The antibody covers a surface of a DUF6504 domain-containing protein from Bacillota made of short strands and the loops between them. Aromatic side chains and arginines lie there beside a stretch rich in alanine and glycine, where small side chains leave the backbone open to hydrogen bonding.

Target sequence: MGLVDQPVQAWADAQGRPAAFLWRGVRRRVVEILDEWRELGRWWEGDPPEERYVYRVRTEDGGVYEIEYRRPAGRWFLYKVWD

Starting antibody variable domains: VH: EVKLHQSGAELVNPGASVKISCKAPGYLFGLFSTEWVKQRPGHGLEWIGEINPDSGETNYNEKFKDKATFTADTSSNTAYMQLSSLTSDDSAVYYCAKIDFHYWGQGTTVTVSS VL: DIELTQSPSSMYASLGERVTITCKASQDIGDFLNWFQQKPGKSPKTLIYHADILMDGVPSRFSGSGSGQDYSLIISSLEFEDMGIYYCLQLDDKPLTFGGGTKLELK

Folding the sequences together gives this model.
């Protein structure tokens, strides 16, 4: 399990959930949404206000990832890789 | 179901400006950029650019950076595209889209006359 | 810019025929390709996203396939309501670009 917390290029399905993303030069197709939830950023630690739509996903190659859409930035991040 | 509602058809003079609106459901408006597309009669489609409605951040196709200006109004859940210095080449149908083009607006026809 | 080349530009087909429309990208786009249909005077309607996933409410006679640079839209058995123009769109890299369209007409 590895924390990444980096921006990634990702594409949404019809419900706005991650359908695919680019990680380490490889396009990873999401085949299952394992879990989803919302988090607020760490505003109590002085971070800017932020809302995160978090998805734990399984990809076609069997990988498990936490991908999130962050507002207001409007960007996708790869938060965690599960081994 | 997502419905995007655009403003009505415009007949305008050369050199004028026009502002097209695209209203999204409130739960959706702040999520994902609003995309803008041009379709000329009998021709293909061109991506004009996008706006993040939360931050106001824009990304323009270089071809349109001096033609189009995007704004957004969160209080009305509406994104706008203004087209300036209109010529006959700007006569087209303009669409908005959301969620990586899963949903399209109904289109706004702009006709530049005389 | 990524160029999308659709083939054919137009075609005639009979009811019940299998129709295949292709979209070739100038580079690998990693399945980040949508297909949409447009009828005269109407707005586009997305049929397929991420190369092969159907939008809800799209008839199962539509399917998508392909990878890398080569993609296809397939209508297994053509119906009257399937007449129109079909476009591909790549979402891999900006500027986003569209195919030139394929006009599908009844024979």
């Amino acid at each position: 399990m590895g924390l990444v917390d980096q921006p990634v290029q990702a594409w949404a399905d019809a419900q706005g959930r991650p359908a695919a993303f680019l990680w380490r030069g490889v396009r990873r197709r999401v085949v299952e949404i394992l879990d989803e939830w919302r988090e607020l950023g760490r505003w109590w630690e002085g971070d800017p206000p932020e809302e995160r739509y978090v998805y734990r996903v399984r990809t076609e190659d069997g990988g498990v990832y936490e991908i999130e859409y962050r507002r207001p930035a409007g960007r996708w991040f790869l938060y965690k890789v599960w081994d | 179901e997502v419905k995007l509602h655009q403003s009505g058809a415009e007949l305008v003079n050369p050199g004028a400006s026009v502002k097209i609106s695209c209203k999204a459901p409130g739960y959706l408006f702040g999520l994902f950029s609003t995309e803008w597309v041009k379709q000329r009669p009998g021709h293909g489609l061109e991506w004009i650019g996008e706006i993040n409605p939360d931050s106001g951040e824009t990304n323009y196709n270089e071809k349109f950076k001096d033609k189009a200006t995007f704004t957004a109004d969160t209080s009305s859940n509406t994104a706008y595209m203004q087209l300036s210095s209109l010529t006959s080449d700007d006569s087209a149908v303009y669409y908005c889209a959301k969620i990586d083009f899963h949903y399209w607006g109904q289109g706004t026809t702009v006709t530049v006359s005389s | 810019d990524i160029e999308l080349t659709q083939s054919p530009s137009s075609m005639y087909a009979s009811l019940g025929e299998r129709v295949t429309i292709t979209c070739k990208a100038s580079q690998d786009i990693g399945d980040f390709l949508n297909w949409f249909q447009q009828k005269p005077g109407k707005s586009p309607k997305t049929l397929i996203y991420h190369a092969d996933i159907l939008m809800d409410g799209v008839p199962s006679r539509f399917s998508g396939s392909g990878s890398g640079q080569d993609y296809s839209l397939i209508i297994s058995s053509l119906e009257f309501e399937d007449m129109g123009i079909y476009y591909c769109l790549q979402l891999d890299d900006k500027p986003l670009t569209f195919g030139g369209g394929t006009k599908l007409e009844l024979k």

Structures and outcomes alike are computed, not measured, with each swap judged from a predicted complex. Numbering is sequential along each chain. Antibody residues are marked heavy or light, and all others belong to the target.

## Step 1: Two peripheral positions

Heavy S55W and light G30D replace residues that only graze target Pro72 and Arg27, respectively. Compared with the starting design, the variant is predicted to bind worse. No reliable pose emerges, so contacts cannot explain the loss, and the starting sequence remains the working design.

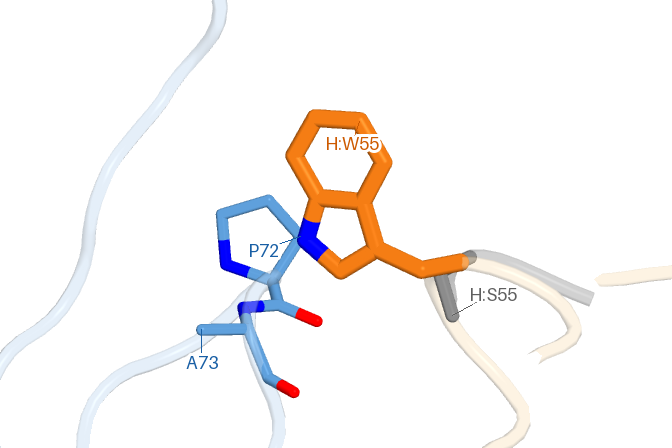
Heavy S55W near target Pro72 and Ala73, with the old side chain gray, the new one orange and the target blue. Only one of the repeated predictions is pictured each time, with dashes for its possible hydrogen bonds; the text goes by what most predictions agree on, which may be fewer bonds.

## Step 2: Moving acidic groups

Heavy D54S/I99D comes with light D92L. Heavy Asp54 forms a salt bridge with Arg71, heavy Ile99 skims the Ala12–Gly16 stretch, and light Asp92 makes a backbone hydrogen bond to Gln9. Grafting these onto the working design greatly loosens its predicted grip. The pose is uncertain, but a lost salt bridge and a new acid near target Asp13 are plausible costs.

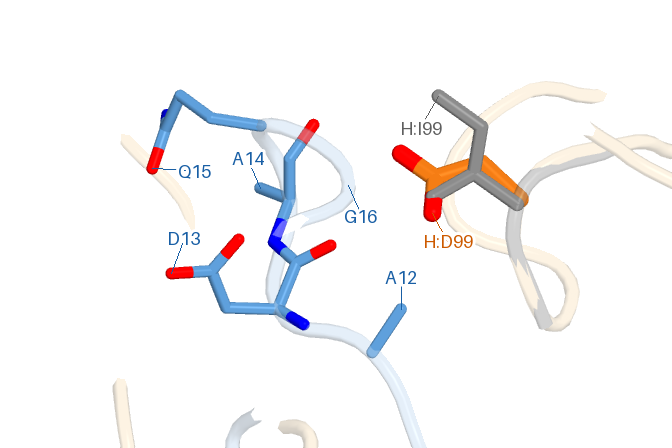
Heavy I99D overlaid on the earlier pose, beside target Ala12 through Gly16.

## Step 3: A charge reversal

Heavy D54K replaces the partner of Arg71, and light I53W enlarges a residue that brushes Arg29. Predicted binding suffers badly. The model settles on no pose. Lysine could repel Arg71, though the tryptophan may also contribute.

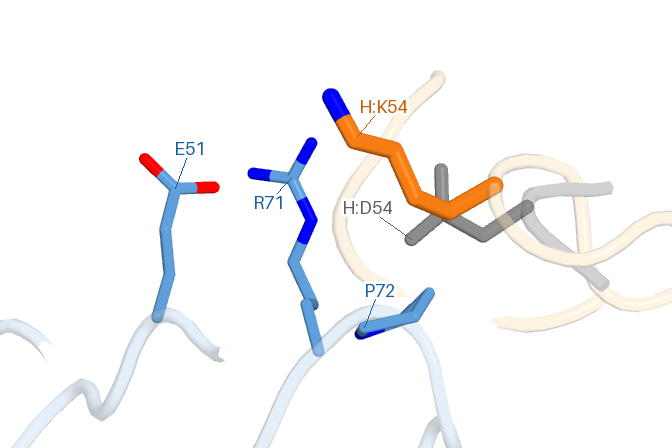
Heavy D54K with target Glu51, Arg71 and Pro72.

## Step 4: Both third loops

Heavy H102K replaces a histidine that lies against Asp13 and Ala14 and hydrogen-bonds to the Ala14 backbone. Light D92E lengthens the residue bonded to Gln9. Against the working design, the variant is expected to bind far more weakly. No dependable structure shows why, but flexible lysine may fit this loop less well than a flat ring.

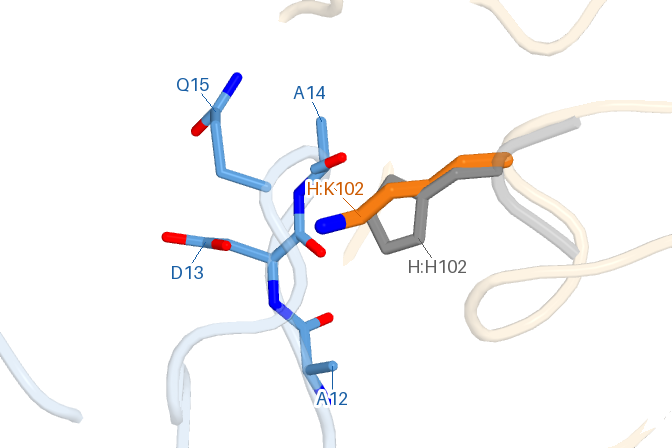
Heavy H102K overlaid on the earlier pose, beside target Ala12 through Gln15.

## Step 5: Around Trp11 and Pro72

Heavy G30D/N52V joins light F32K. Heavy Gly30 grazes Arg71, heavy Asn52 hydrogen-bonds to the backbone of Pro72 and Ala73, and light Phe32 rests on Trp11. The variant's computed binding is judged much worse. Its pose is unresolved, but valine lacks asparagine's bonding amide, and lysine would bring positive charge near Arg27.

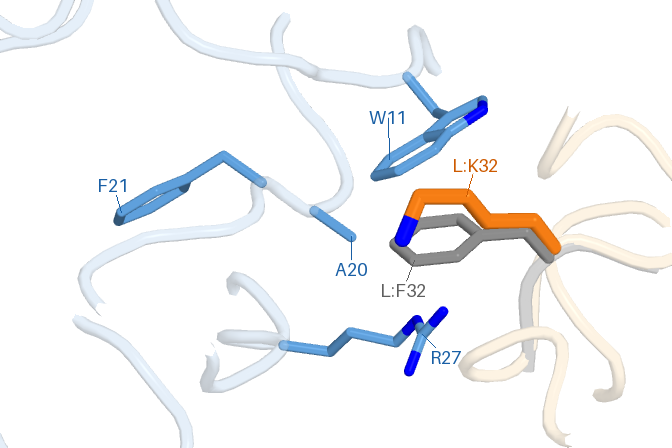
Light F32K overlaid on the earlier pose, near target Trp11 and Arg27.

## Step 6: Two conservative swaps

Heavy D54E lengthens the acid paired with Arg71, while light F32L replaces the ring on Trp11. Grafting them on improves the predicted grip, and the variant becomes the working design.

Heavy Glu54 keeps the salt bridge, although heavy Asn52 loses its bond to Pro72. Light Leu32 touches both Trp11 and Arg27, and light Asp28 gains a backbone hydrogen bond to Arg27. Leucine may let this loop settle closer, but neither swap is tested alone.

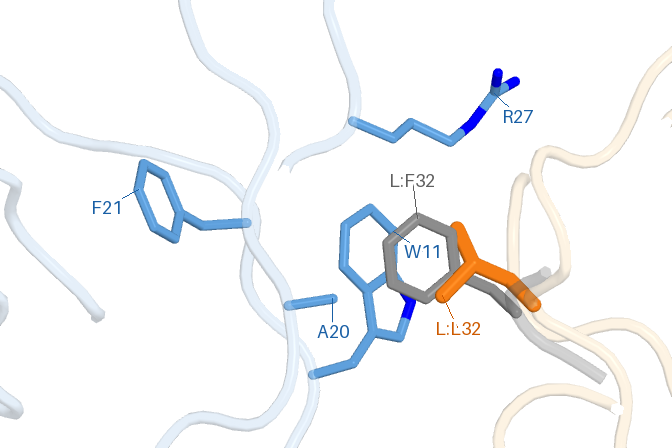
Light F32L near target Trp11, Ala20 and Arg27.

## Step 7: Acids to hydrophobic side chains

Heavy E54M and light D92V remove acids that now form salt bridges with Arg71 and Arg27, respectively. Predicted binding is essentially unaffected, and the working design stands.

Heavy Met54 lies against Pro72 and Gly74, light Val92 against Arg27, and contacts shift elsewhere. Nonpolar packing may compensate for the lost bridges, which are apparently not indispensable.

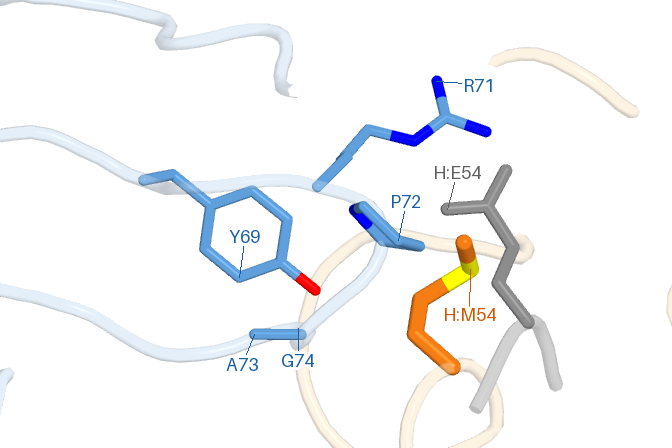
Heavy E54M with target Arg71, Pro72 and Gly74.

## Step 8: Phenylalanines in the heavy chain

Heavy I99F/Y103F changes an isoleucine skimming the Ala12–Gly16 stretch and a tyrosine hydrogen-bonded to the Ala14 backbone. The variant is predicted to bind far more weakly than the working design. With no trustworthy pose, crowding at heavy 99 cannot be distinguished from loss of the hydroxyl.

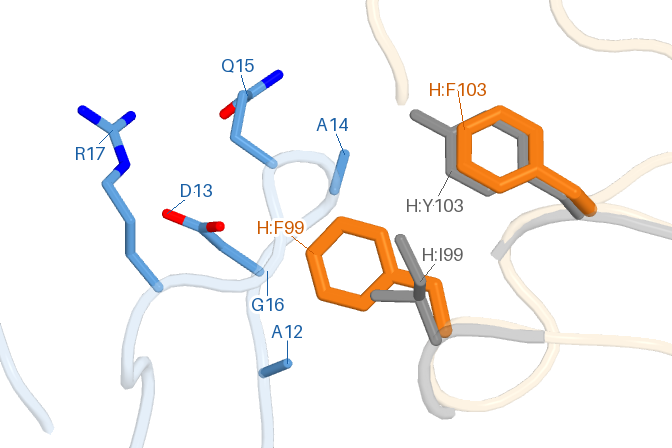
Heavy I99F/Y103F overlaid on the earlier pose, beside target Ala12 through Arg17.

## Step 9: The first loop of each chain

Heavy G30T replaces a glycine grazing Tyr69 and Arg71, and light D31S an aspartate just reaching Arg29. Modelled binding is judged better, so both swaps carry forward.

Neither new residue makes a firm contact. Instead, light His50 shifts from Ala20 onto Trp11 and Ala19, and heavy Glu54 adds packing against Arg71 as heavy Leu31 leaves it. The benefit seems indirect, perhaps a matter of loop shape.

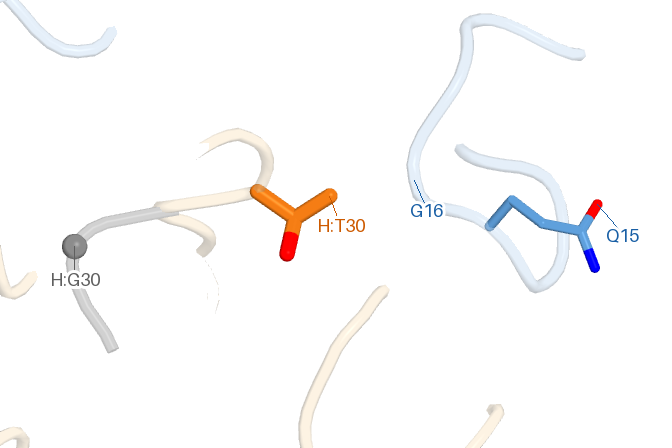
Heavy G30T near target Gln15 and Gly16, with the old binder overlaid on the new pose.

## Step 10: Changing side-chain size

Heavy T30W/E54D comes with light S31G. Heavy Thr30 has no lasting contact, heavy Glu54 touches Pro72 and pairs with Arg71, and light Ser31 brushes Arg29. Grafting these on strengthens the predicted grip, giving a new working design.

Heavy Trp30 spreads across Tyr53, Tyr69 and Arg71 and makes a backbone hydrogen bond to Tyr69, which heavy Leu31 no longer touches. Heavy Asp54 retains the salt bridge and also hydrogen-bonds to Tyr69, while light Gly31 makes no steady contact. A broad indole suits tyrosine rings and arginine's flat guanidinium group, a likely source of gain, though the swaps share the credit.

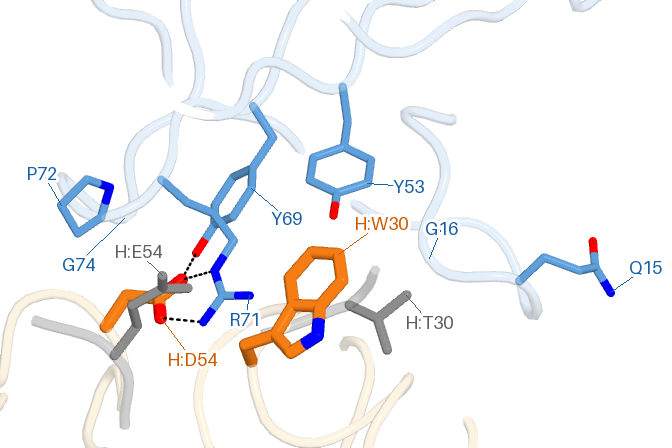
Heavy T30W/E54D with target Tyr53, Tyr69, Arg71 and Gly74.

## Step 11: Position 32 in both chains

Heavy F32S replaces a ring nestled among Trp11, Ala12, Gly16 and Trp76. Light L32V shortens the leucine touching Trp11 and Arg27. Predicted binding suffers. Heavy Ser32 holds no steady contact, and light Val32 reaches only Trp11, so the likely cost is lost packing around the tryptophans.

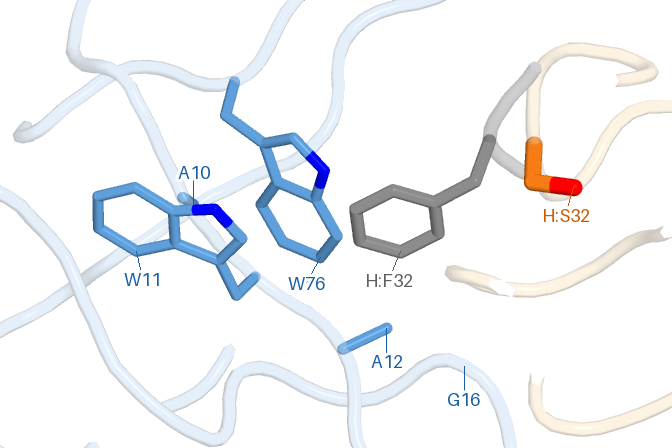
Heavy F32S with target Trp11, Ala12, Gly16 and Trp76.

## Step 12: Adding basic residues

Heavy D54V removes the acid bonded to Tyr69 and Arg71. Light L32K/L91R replaces two leucines, the first touching Trp11 and Arg27, the second making a backbone hydrogen bond to Trp11. The variant is expected to bind much more weakly than the working design. No pose is reliable, but positive charges beside Trp11 and Arg27 may be hard to accommodate.

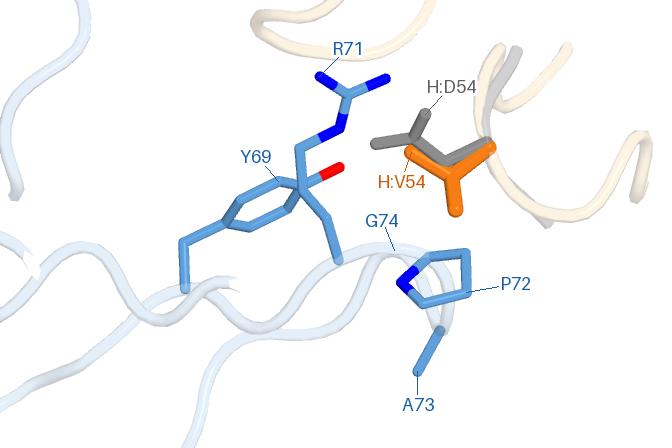
Heavy D54V overlaid on the earlier pose, near target Tyr69, Arg71 and Gly74.

## Step 13: Aromatics near Ala12

Heavy F32Y/D100F adds a hydroxyl to the ring between Trp11 and Trp76, and replaces an aspartate that touches Trp11 and hydrogen-bonds to the Ala12 backbone. Computed binding is judged far worse.

Heavy Tyr32 gains a bond to the Gly16 backbone but leaves Trp11. Heavy Phe100 still touches Trp11 and Ala12 but loses the hydrogen bond. Covering a backbone group without bonding to it may be costly, although either swap could be responsible.

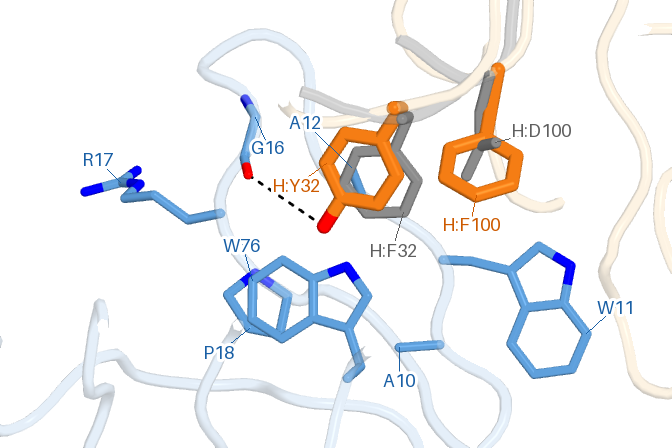
Heavy F32Y/D100F with target Trp11, Ala12, Gly16 and Trp76.

## Step 14: Redistributing bulk

Heavy W30G removes the indole on Tyr53, Tyr69 and Arg71. Light L32S/M55Y changes the leucine on Trp11 and Arg27 and a methionine on Ala14. Grafting these on sharply loosens the predicted grip.

Heavy Gly30 offers only a backbone bond to Arg71, light Ser32 loses Arg27, and light Tyr55 stays on Ala14. Heavy Leu31 and Phe32 move onto the tyrosines but seemingly cannot restore the lost packing.

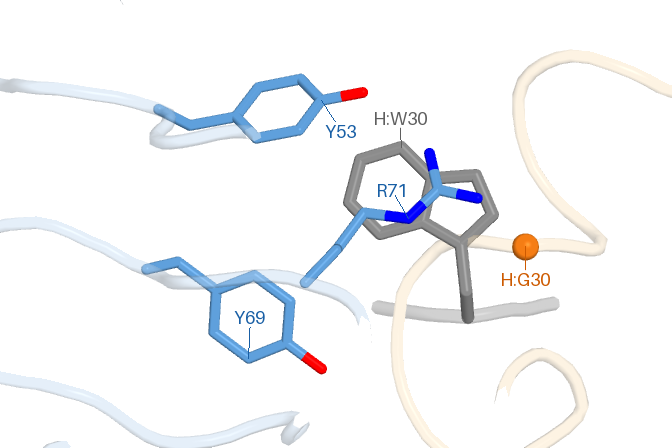
Heavy W30G with target Tyr53, Tyr69 and Arg71.

## Step 15: Near Arg27 and Arg29

Heavy S33P joins light G30D/I53S. Heavy Ser33 has no steady contact, light Gly30 grazes Arg27, and light Ile53 rests against Arg29. Predicted binding declines.

Heavy Pro33 stays clear of the target, and light Ser53 largely lets go of Arg29. Light Asp30 touches Arg27 without forming a salt bridge, while light Asp28 loses its bond there. Placing an acid near an arginine is apparently not enough.

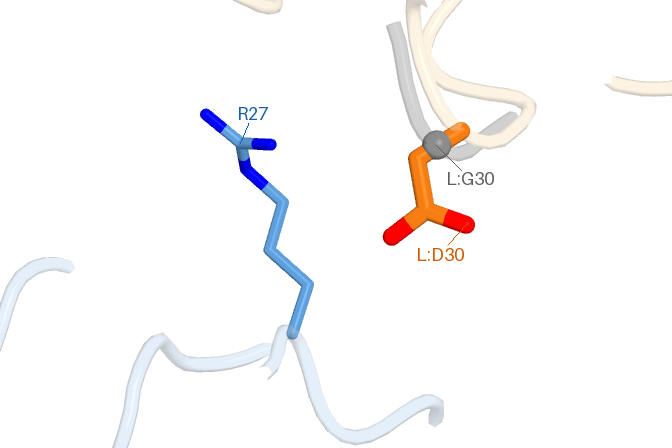
Light G30D beside target Arg27.

## Step 16: Around Tyr69 and Arg71

Heavy W30T/D54S replaces the indole and the acid that both engage Tyr69 and Arg71. The variant is predicted to bind more weakly than the working design. Heavy Thr30 hydrogen-bonds to Arg71 and heavy Leu31 moves onto the tyrosines, but heavy Ser54 merely brushes Pro72. Small polar groups probably cannot replace both the broad packing and the salt bridge.

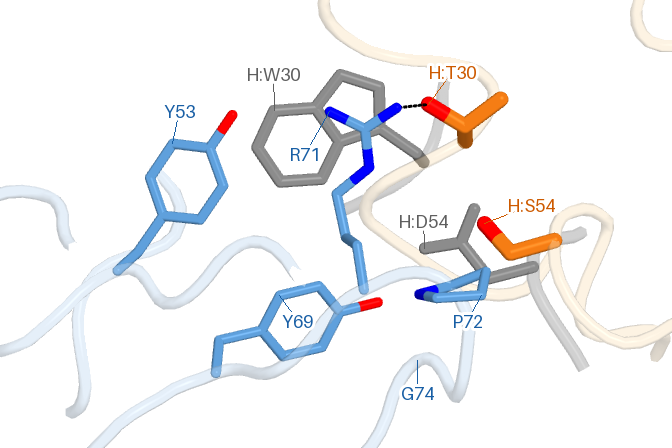
Heavy W30T/D54S with target Tyr53, Tyr69, Arg71 and Pro72.

## Step 17: Beside Ala14

Heavy Y103F and light M55E change two residues lying against Ala14, the tyrosine also bonding to its backbone. Modelled binding is judged equivalent, and the working design is kept. Both new residues only graze Ala14, so these contacts appear expendable. In hindsight, heavy I99F is the likelier cause of the loss in step 8.

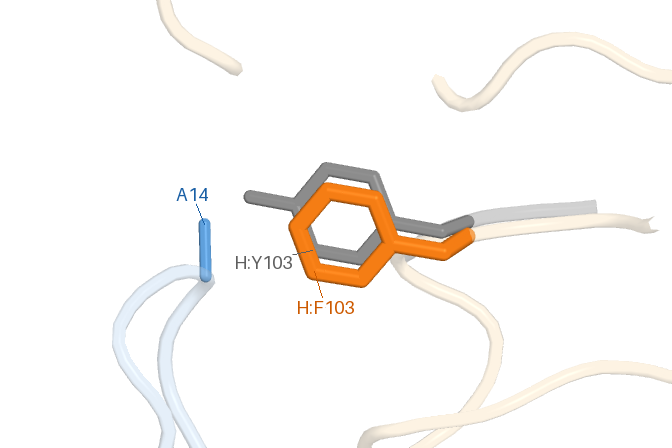
Heavy Y103F beside target Ala14.

## The resulting design

The best design comes from step 10 and is predicted to bind far better than the start, with a confidently modelled interface. Its net changes are heavy G30W and light D31G/F32L, since heavy 54 returns to aspartate.

Final sequence: VH: EVKLHQSGAELVNPGASVKISCKAPGYLFWLFSTEWVKQRPGHGLEWIGEINPDSGETNYNEKFKDKATFTADTSSNTAYMQLSSLTSDDSAVYYCAKIDFHYWGQGTTVTVSS VL: DIELTQSPSSMYASLGERVTITCKASQDIGGLLNWFQQKPGKSPKTLIYHADILMDGVPSRFSGSGSGQDYSLIISSLEFEDMGIYYCLQLDDKPLTFGGGTKLELK

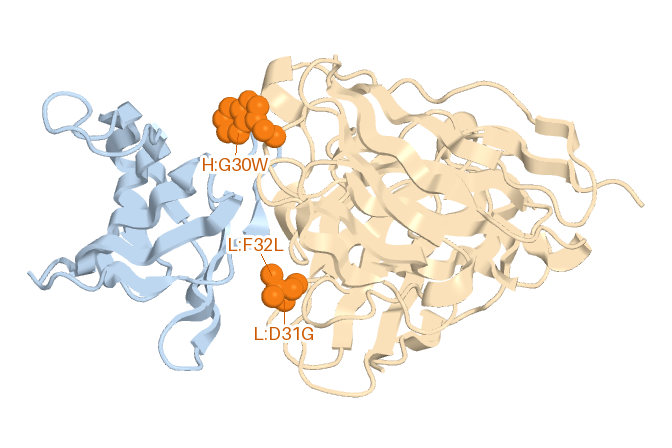
The final complex, with the target pale blue, the binder pale orange and side chains that differ from the start as orange spheres.

The predictions favor aromatic cover on two patches: tryptophan at heavy 30 across Tyr53, Tyr69 and Arg71, and phenylalanine at heavy 32 among Trp11, Ala12, Gly16 and Trp76. Leucine at light 32 suits Trp11 and Arg27, while light His50 also packs against Trp11.

Around that packing, they favor keeping heavy Asp100 and Asn52 bonded to the target backbone and heavy His102 against Asp13 and Ala14. An acid at heavy 54 suits Arg71, although a variant with methionine there and valine at light 92 holds level. Heavy 103 and light 55 appear more tolerant.

Because the swaps come in groups, the cautions are inferences. The predictions discourage positive charges near Arg27 or Arg71, small residues in the main packing positions, and charge or extra bulk at heavy 99.